Interviewer: What chemical problem does this site pose for a binder?

Designer: The target, a putative thiamin/hydroxymethyl pyrimidine-binding YkoF domain protein from Cryomorphaceae, presents strands, loops and part of a helix where greasy side chains lie among hydroxyls and charges. A binder has to cover the former without leaving the latter stripped of water and partners. All structures and binding outcomes here are computed rather than measured.

Interviewer: The target sequence is: MEITLEISMYPLREDYEVQILNFISKLENNPDFTLHVNALSTQIQGDQKVIMDAVNKAIAEVYKSGIKATFVMKVLPGGIDLAYEHNA

The starting minibinder, 93 residues long, is: SDELTLKVRVGDDEVEVKISQPEDGLVIVEVEVDLDKLTRSDKYKIVFKILKAVRDNFGDNQIVVIIFTLIDKNGNKFRHVDPILLPPSEDSR

Computed backbone of the complex, before any changes:
């Protein structure tokens, strides 16, 4: 099933930006889904199982590295235009 | 209820953040930002400062609801809401 997932990572530590960029990098350059990043969050569109497996693995790697963070996920069944920008 | 105002420097600007706790375990945060000026790094900085202030003033184990009011270049207002489970402090015992 196609989904759109919005995900944000919030580490409570001084090097939060490095940790967030490292997390996003685990999901970048995957040919099996589309990834878009804006100022608010990371948005991922594609097959539900493929996306959730990749996200679960990335979150588990953060946990195993000893980094404490909270993740906020919003799931929309179906697709939306991730490239849309408000120009007017 | 306890209320706080926090100011966060974002580039050359200063963003005012209003923090309140209507009940134990729940913190409401309101912040207004220009969408055209907001960068990913700015958002991360704002949220980090919020979560640190919430922990310092209200302790661990909070649900933090951050309500961003985003203003575009035409003056239109949009809401982005993040309900955040406050992560444990690295310094907690």
């Amino acid at each position: 099933m196609e989904i759109t997932l919005e995900i944000s990572m919030y580490p409570l530590r001084e090097d939060y930006e490095v940790q967030i960029l490292n997390f996003i990098s685990k999901l970048e350059n995957n040919p099996d889904f589309t990834l878009h990043v804006n100022a608010l969050s990371t948005q991922i569109q594609g097959d539900q199982k493929v996306i959730m497996d990749a996200v679960n693995k990335a979150i588990a790697e953060v946990y195993k590295s000893g980094i404490k963070a909270t993740f906020v996920m919003k799931v929309l069944p179906g697709g939306i235009d991730l490239a849309y920008e408000h120009n007017a | 209820s306890d209320e706080l105002t926090l100011k966060v420097r974002v580039g050359d600007d200063e963003v005012e953040v209003k923090i309140s706790q209507p009940e134990d375990g729940l913190v409401i945060v309101e912040v207004e930002v220009d969408l055209d000026k907001l960068t990913r790094s700015d958002k991360y900085k704002i949220v980090f400062k919020i979560l640190k202030a919430v922990r310092d003033n209200f302790g661990d184990n909070q649900i933090v609801v951050i309500i961003f009011t985003l203003i575009d270049k035409n003056g239109n207002k949009f809401r982005h809401v993040d309900p955040i489970l406050l992560p444990p402090s690295e310094d907690s015992r």

Binder H80, in strand 5, rests against target L40. Does the H80→Y mutant gain or lose affinity?

Designer: It gains predicted affinity and becomes the parent, the design that further mutations build on. Tyrosine keeps that contact, lies against target E6 and hydrogen-bonds to it. Its longer reach probably brings a donor to the carboxylate.

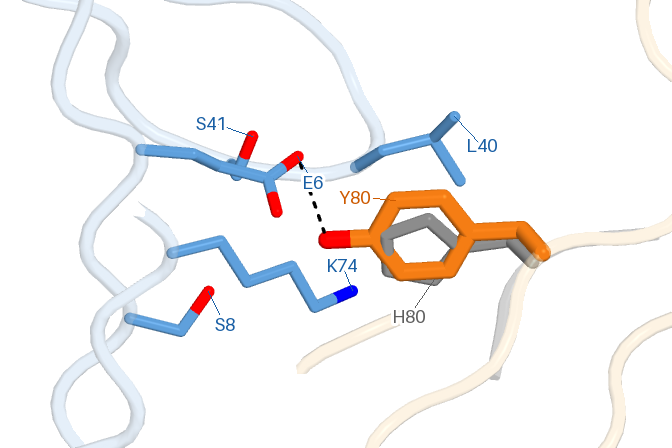
H80→Y with target E6, S8, L40, S41 and K74; the old side chain is gray, the new one orange and the target residues blue. In every panel, a dashed line is a polar contact in that particular model; the text follows the consensus of the predictions, so the two can differ.

Interviewer: With Y80 now touching target E6 and L40, what does Y80→E do to affinity?

Designer: It lowers it in the prediction. Glutamate puts a negative charge beside target E6, and hydrogen bonds from other binder residues to target Y10 and K74 disappear. Repulsion and the missing ring likely outweigh the contacts gained elsewhere.

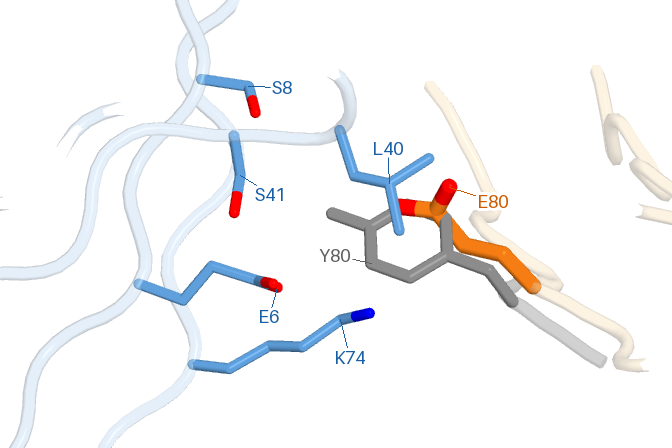
Y80→E with target E6, S8, L40, S41 and K74.

Interviewer: Binder F48, in helix 1, lies against target R13, E14 and Y16. How do you rate F48→L?

Designer: Most likely harmful to predicted binding. The mutant has no reliably placed complex, so I can't describe new contacts. Leucine may be too small to cover this surface as a ring does.

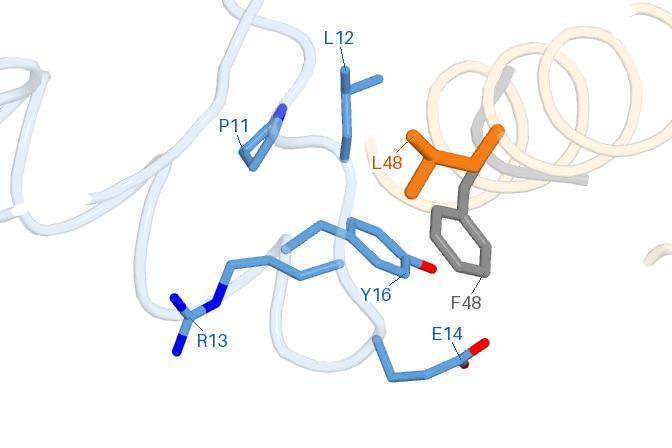
F48→L with target P11, L12, R13, E14 and Y16.

Interviewer: In the same helix, V47 touches target Y10. Is V47→Y a gain or a loss?

Designer: A predicted loss. Tyrosine still meets target Y10, but binder Y80 loses its packing and binder V81 its backbone hydrogen bond to target K74. The extra bulk may push strand 5 away.

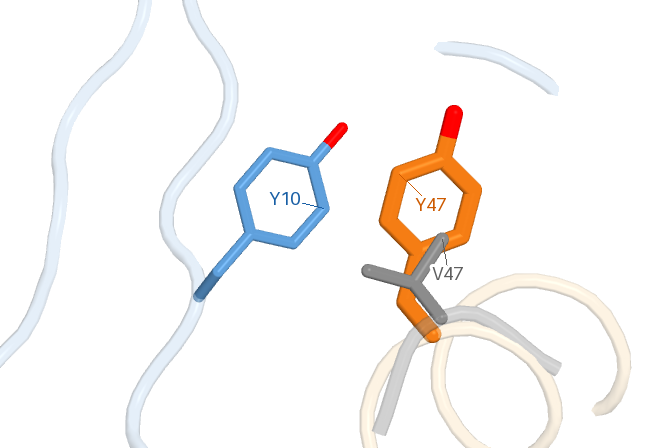
V47→Y with target Y10.

Interviewer: What does Y80→A do, replacing the side chain that meets target E6 and L40?

Designer: It lowers expected affinity, and no trustworthy binding arrangement emerges. Presumably a methyl group replaces neither the ring's packing nor the hydroxyl's hydrogen bond.

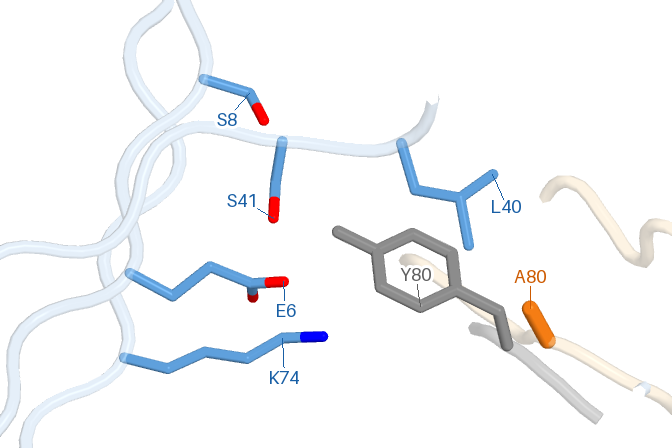
Y80→A with target E6, S8, L40, S41 and K74.

Interviewer: Binder L70, in strand 4, also touches target L40. How would you judge L70→H?

Designer: Probably neutral, by the prediction, so the parent stays. Histidine makes no lasting target contact, while binder L35 now meets target L40, which may compensate.

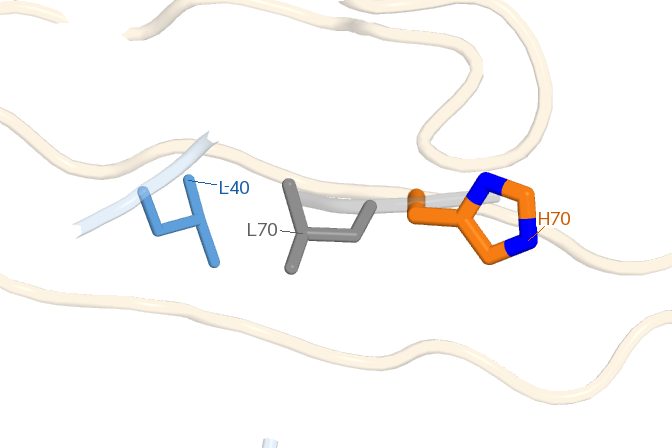
L70→H with target L40.

Interviewer: F48→G removes the ring lying on target R13, E14 and Y16. Does it gain or lose affinity?

Designer: It is predicted to lose affinity, and its placement on the target is uncertain. As with leucine, the ring's surface is probably missed, and glycine may also loosen the helix.

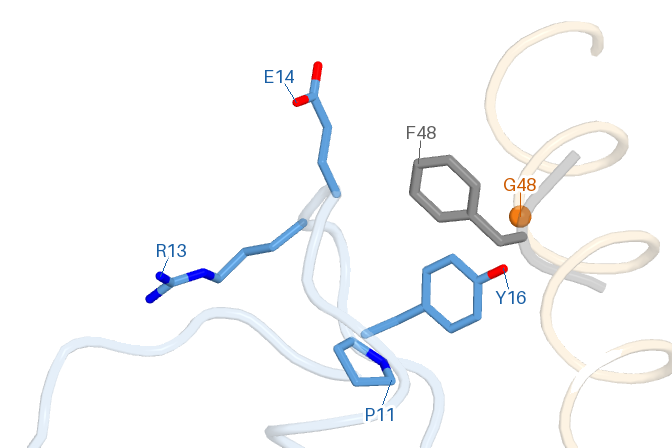
F48→G with target P11, R13, E14 and Y16.

Interviewer: Back at the valine touching target Y10, what does V47→I do?

Designer: It lowers computed affinity. Isoleucine keeps that contact, but binder Y80 lets go of target E6, and the V81 backbone bond to target K74 breaks again. Both larger replacements disturb strand 5, suggesting little spare room here.

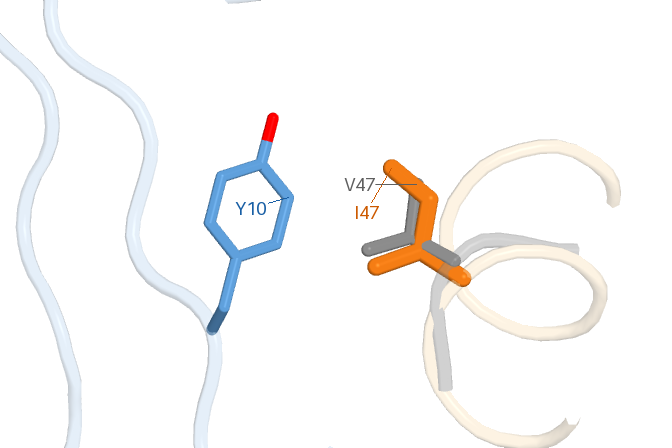
V47→I with target Y10.

Interviewer: Binder L51, in helix 1, only grazes target Y10 and L12. Your rating for L51→M?

Designer: Most likely neutral for modelled binding, and it isn't kept. Methionine settles against both residues, and binder Y44 also reaches target Y10. The added contact brings no clear benefit, perhaps because ordering a flexible side chain has a cost.

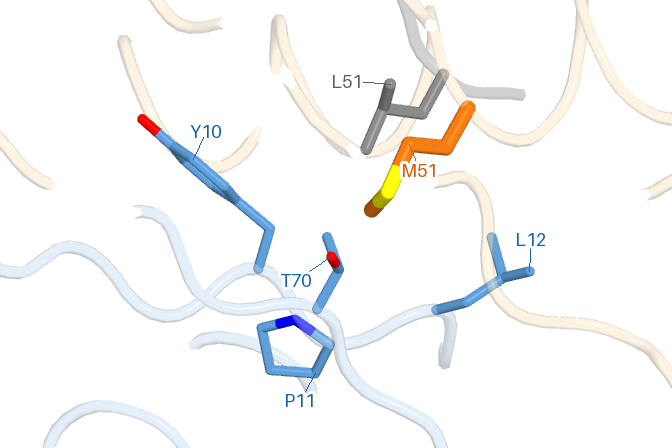
L51→M with target Y10, P11, L12 and T70.

Interviewer: Binder D82, in strand 5, touches and hydrogen-bonds to target Y10 and forms a salt bridge with target K74. Does D82→M gain or lose?

Designer: It loses predicted affinity. Methionine still touches target Y10 but makes neither polar interaction, and neighboring binder Y80 and V81 lose their hydrogen bonds. The carboxylate seems to help anchor this strand.

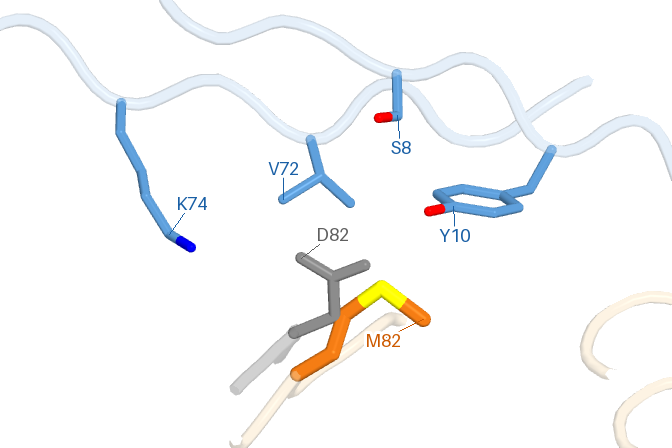
D82→M with target S8, Y10, V72 and K74.

Interviewer: S89, in the binder's tail loop, has no persistent target contact. What does S89→K do to affinity?

Designer: It leaves predicted affinity about unchanged, so serine stays. Lysine finds no stable partner either, which probably explains the indifference, although binder L51 and E90 pick up contacts.

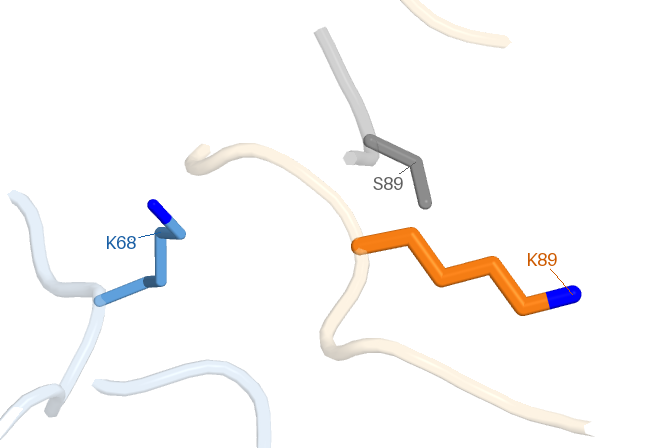
S89→K with target K68.

Interviewer: Binder S41, in helix 1, hydrogen-bonds to target E17. How do you rate S41→R?

Designer: Neutral is the expectation, and the parent stands. Arginine lies along target E17 and forms a salt bridge. That may merely trade one polar interaction for another, since charges must shed water to pair.

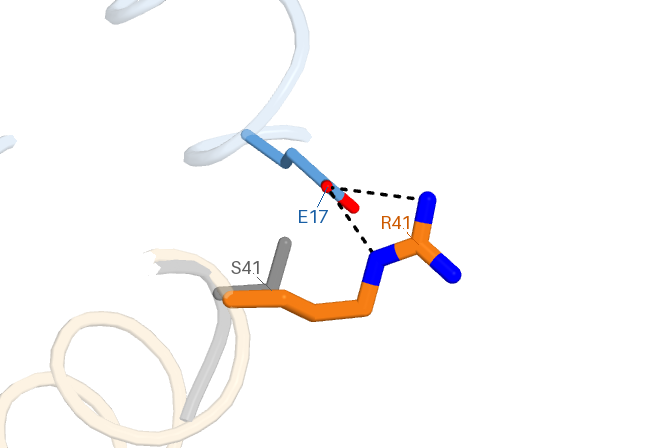
S41→R with target E17.

Interviewer: Next door, binder R40 touches target V37. Does R40→L gain or lose affinity?

Designer: It gains a great deal in the prediction and becomes the parent. The leucine nestles among target V37, A39, L40 and S41. Binder K43 adds a hydrogen bond to target S8, and binder Y44 meets target Y10. This largely nonpolar patch probably suits a compact hydrocarbon better than a long, charged side chain.

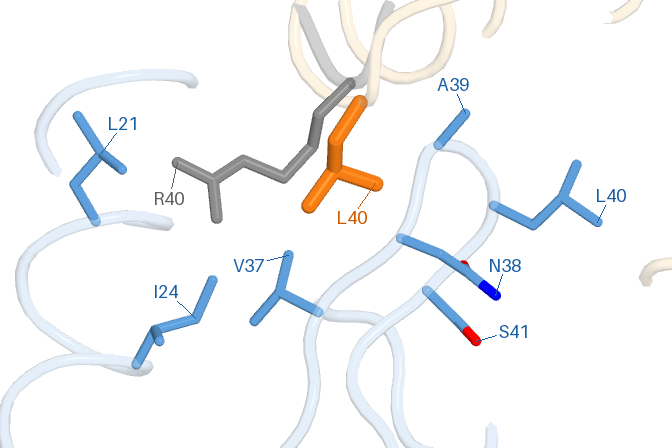
R40→L with target L21, I24, V37, N38, A39, L40 and S41.

Interviewer: Binder K43, in helix 1, hydrogen-bonds to target S8, Y10 and the backbone of target L40, which it also leans on. What does K43→W do?

Designer: It lowers predicted affinity sharply, leaving no dependable model of the complex. I infer that lysine's slender chain delivers its ammonium group to a cluster of oxygens that a bulky indole cannot satisfy.

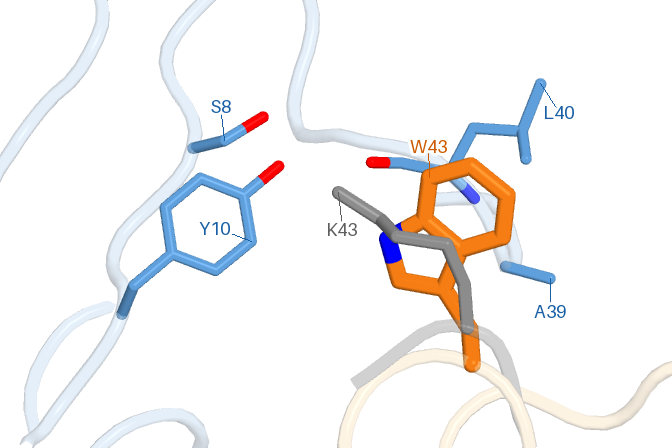
K43→W with target S8, Y10, A39 and L40.

Interviewer: In this parent, F48 covers target L12, R13, E14 and Y16. How would you judge F48→Y?

Designer: Most likely beneficial to predicted binding, and this mutant is the new parent. Tyrosine keeps those contacts, while the binder's tail engages: E90 makes a backbone-to-backbone hydrogen bond with target L12, and D91 touches target R13 and bonds to the backbone of target E14. The ring preserves the packing, and its hydroxyl may favor the tail's position indirectly, as it shows no hydrogen bond to the target itself.

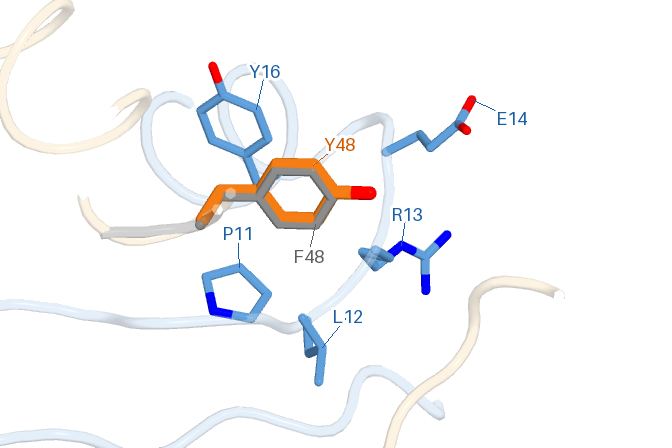
F48→Y with target P11, L12, R13, E14 and Y16.

Interviewer: Binder L86, in the loop after strand 5, just brushes target L12 and T70. Is L86→F a gain or a loss?

Designer: A computed loss. Phenylalanine only skims target T70, and binder P87, P88 and S89 lose contact with target A69, K68 and L12, respectively. The ring appears to displace the loop without finding a seat of its own.

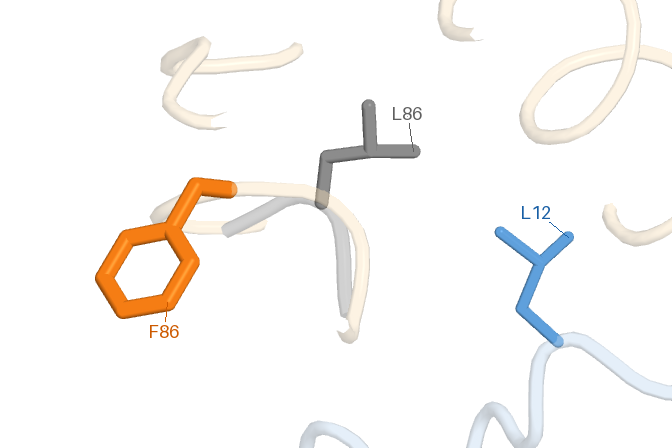
L86→F with target L12.

Interviewer: Binder R55, in helix 1, rests on target L12. What does R55→E do to affinity?

Designer: It lowers modelled affinity greatly. Glutamate holds no steady contact, binder Y44 loses its hold on target S8 and the M9 backbone, and binder I84 leaves target T70. The shorter reach and reversed charge may both matter, but the contacts don't fully explain so large a drop.

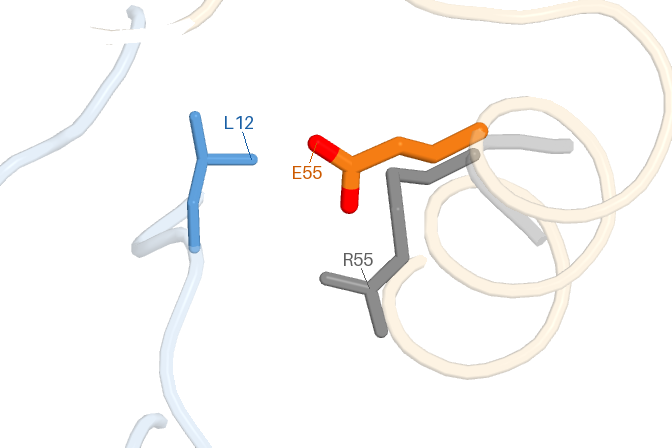
R55→E with target L12.

Interviewer: Binder Y44, in helix 1, sits against target S8, Y10, Y16 and I20 and hydrogen-bonds to the backbone of target M9. How do you rate Y44→F?

Designer: Probably harmful, the prediction says. Without the hydroxyl that bond is gone, and the ring trades target S8 and Y10 for E17 and L21. Binder K43 also loses its bond to target S8. The hydroxyl likely holds the ring against the target's strand.

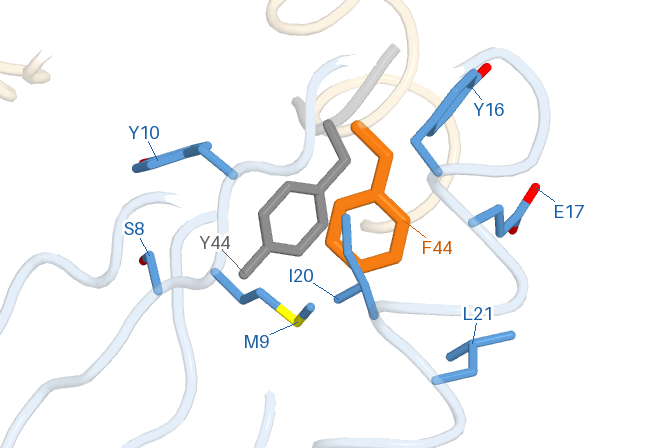
Y44→F with target S8, M9, Y10, Y16, E17, I20 and L21.

Interviewer: Binder L38, in the loop before helix 1, touches target A39. Does L38→F gain or lose affinity?

Designer: It is expected to lose affinity. The ring moves to target L40. New contacts appear elsewhere, but binder Y44 and E90 lose their hydrogen bonds to the backbone of target M9 and L12. The larger side chain may shift how the whole binder sits.

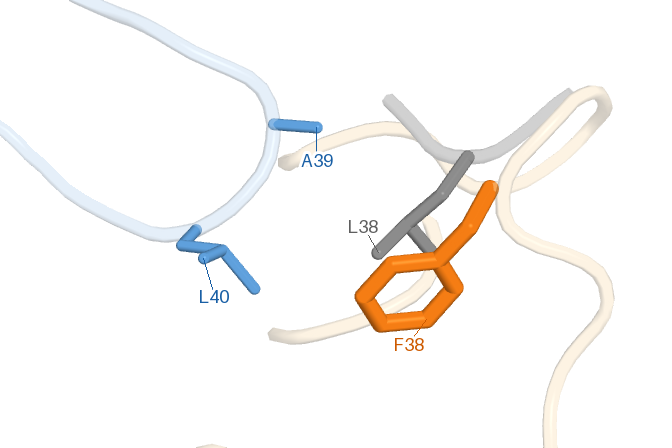
L38→F with target A39 and L40.

Interviewer: Which design comes out best overall?

Designer: The one carrying R40→L/F48→Y/H80→Y. It is predicted to bind far better than the start, with a confidently modelled interface. Its sequence is: SDELTLKVRVGDDEVEVKISQPEDGLVIVEVEVDLDKLTLSDKYKIVYKILKAVRDNFGDNQIVVIIFTLIDKNGNKFRYVDPILLPPSEDSR

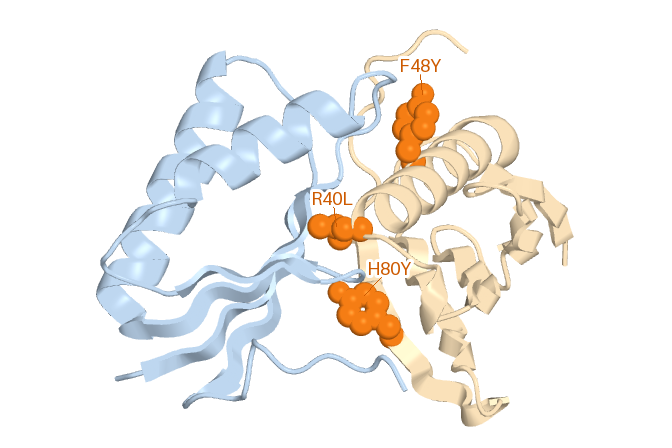
The final complex, with the target pale blue, the binder pale orange and the side chains that differ from the start as orange spheres.

Interviewer: So what does this target want from a binder?

Designer: The predictions favor a helix and a strand that combine close packing with well-placed polar groups. On binder helix 1, they favor leucine at 40 for the patch around target V37 and A39, and lysine at 43 for target S8, Y10 and the nearby backbone. Tyrosine at 44 reaches the backbone of target M9, a small valine at 47 fits against target Y10, and an aromatic ring at 48, preferably tyrosine, covers the target's L12 to E14 loop and Y16. Arginine at 55 is worth keeping beside target L12. On strand 5, they favor tyrosine at 80 for target E6 and L40, and aspartate at 82 for target Y10 and K74.

They disfavor glutamate at binder positions 55 and 80, extra bulk at 38, 43, 47 and 86, removing the rings at 48 and 80, and stripping the polar groups from 44 and 82. Added contact alone, as at 41 and 51, need not improve predicted binding, so judge each mutation also by what it does to the hydrogen bonds around it.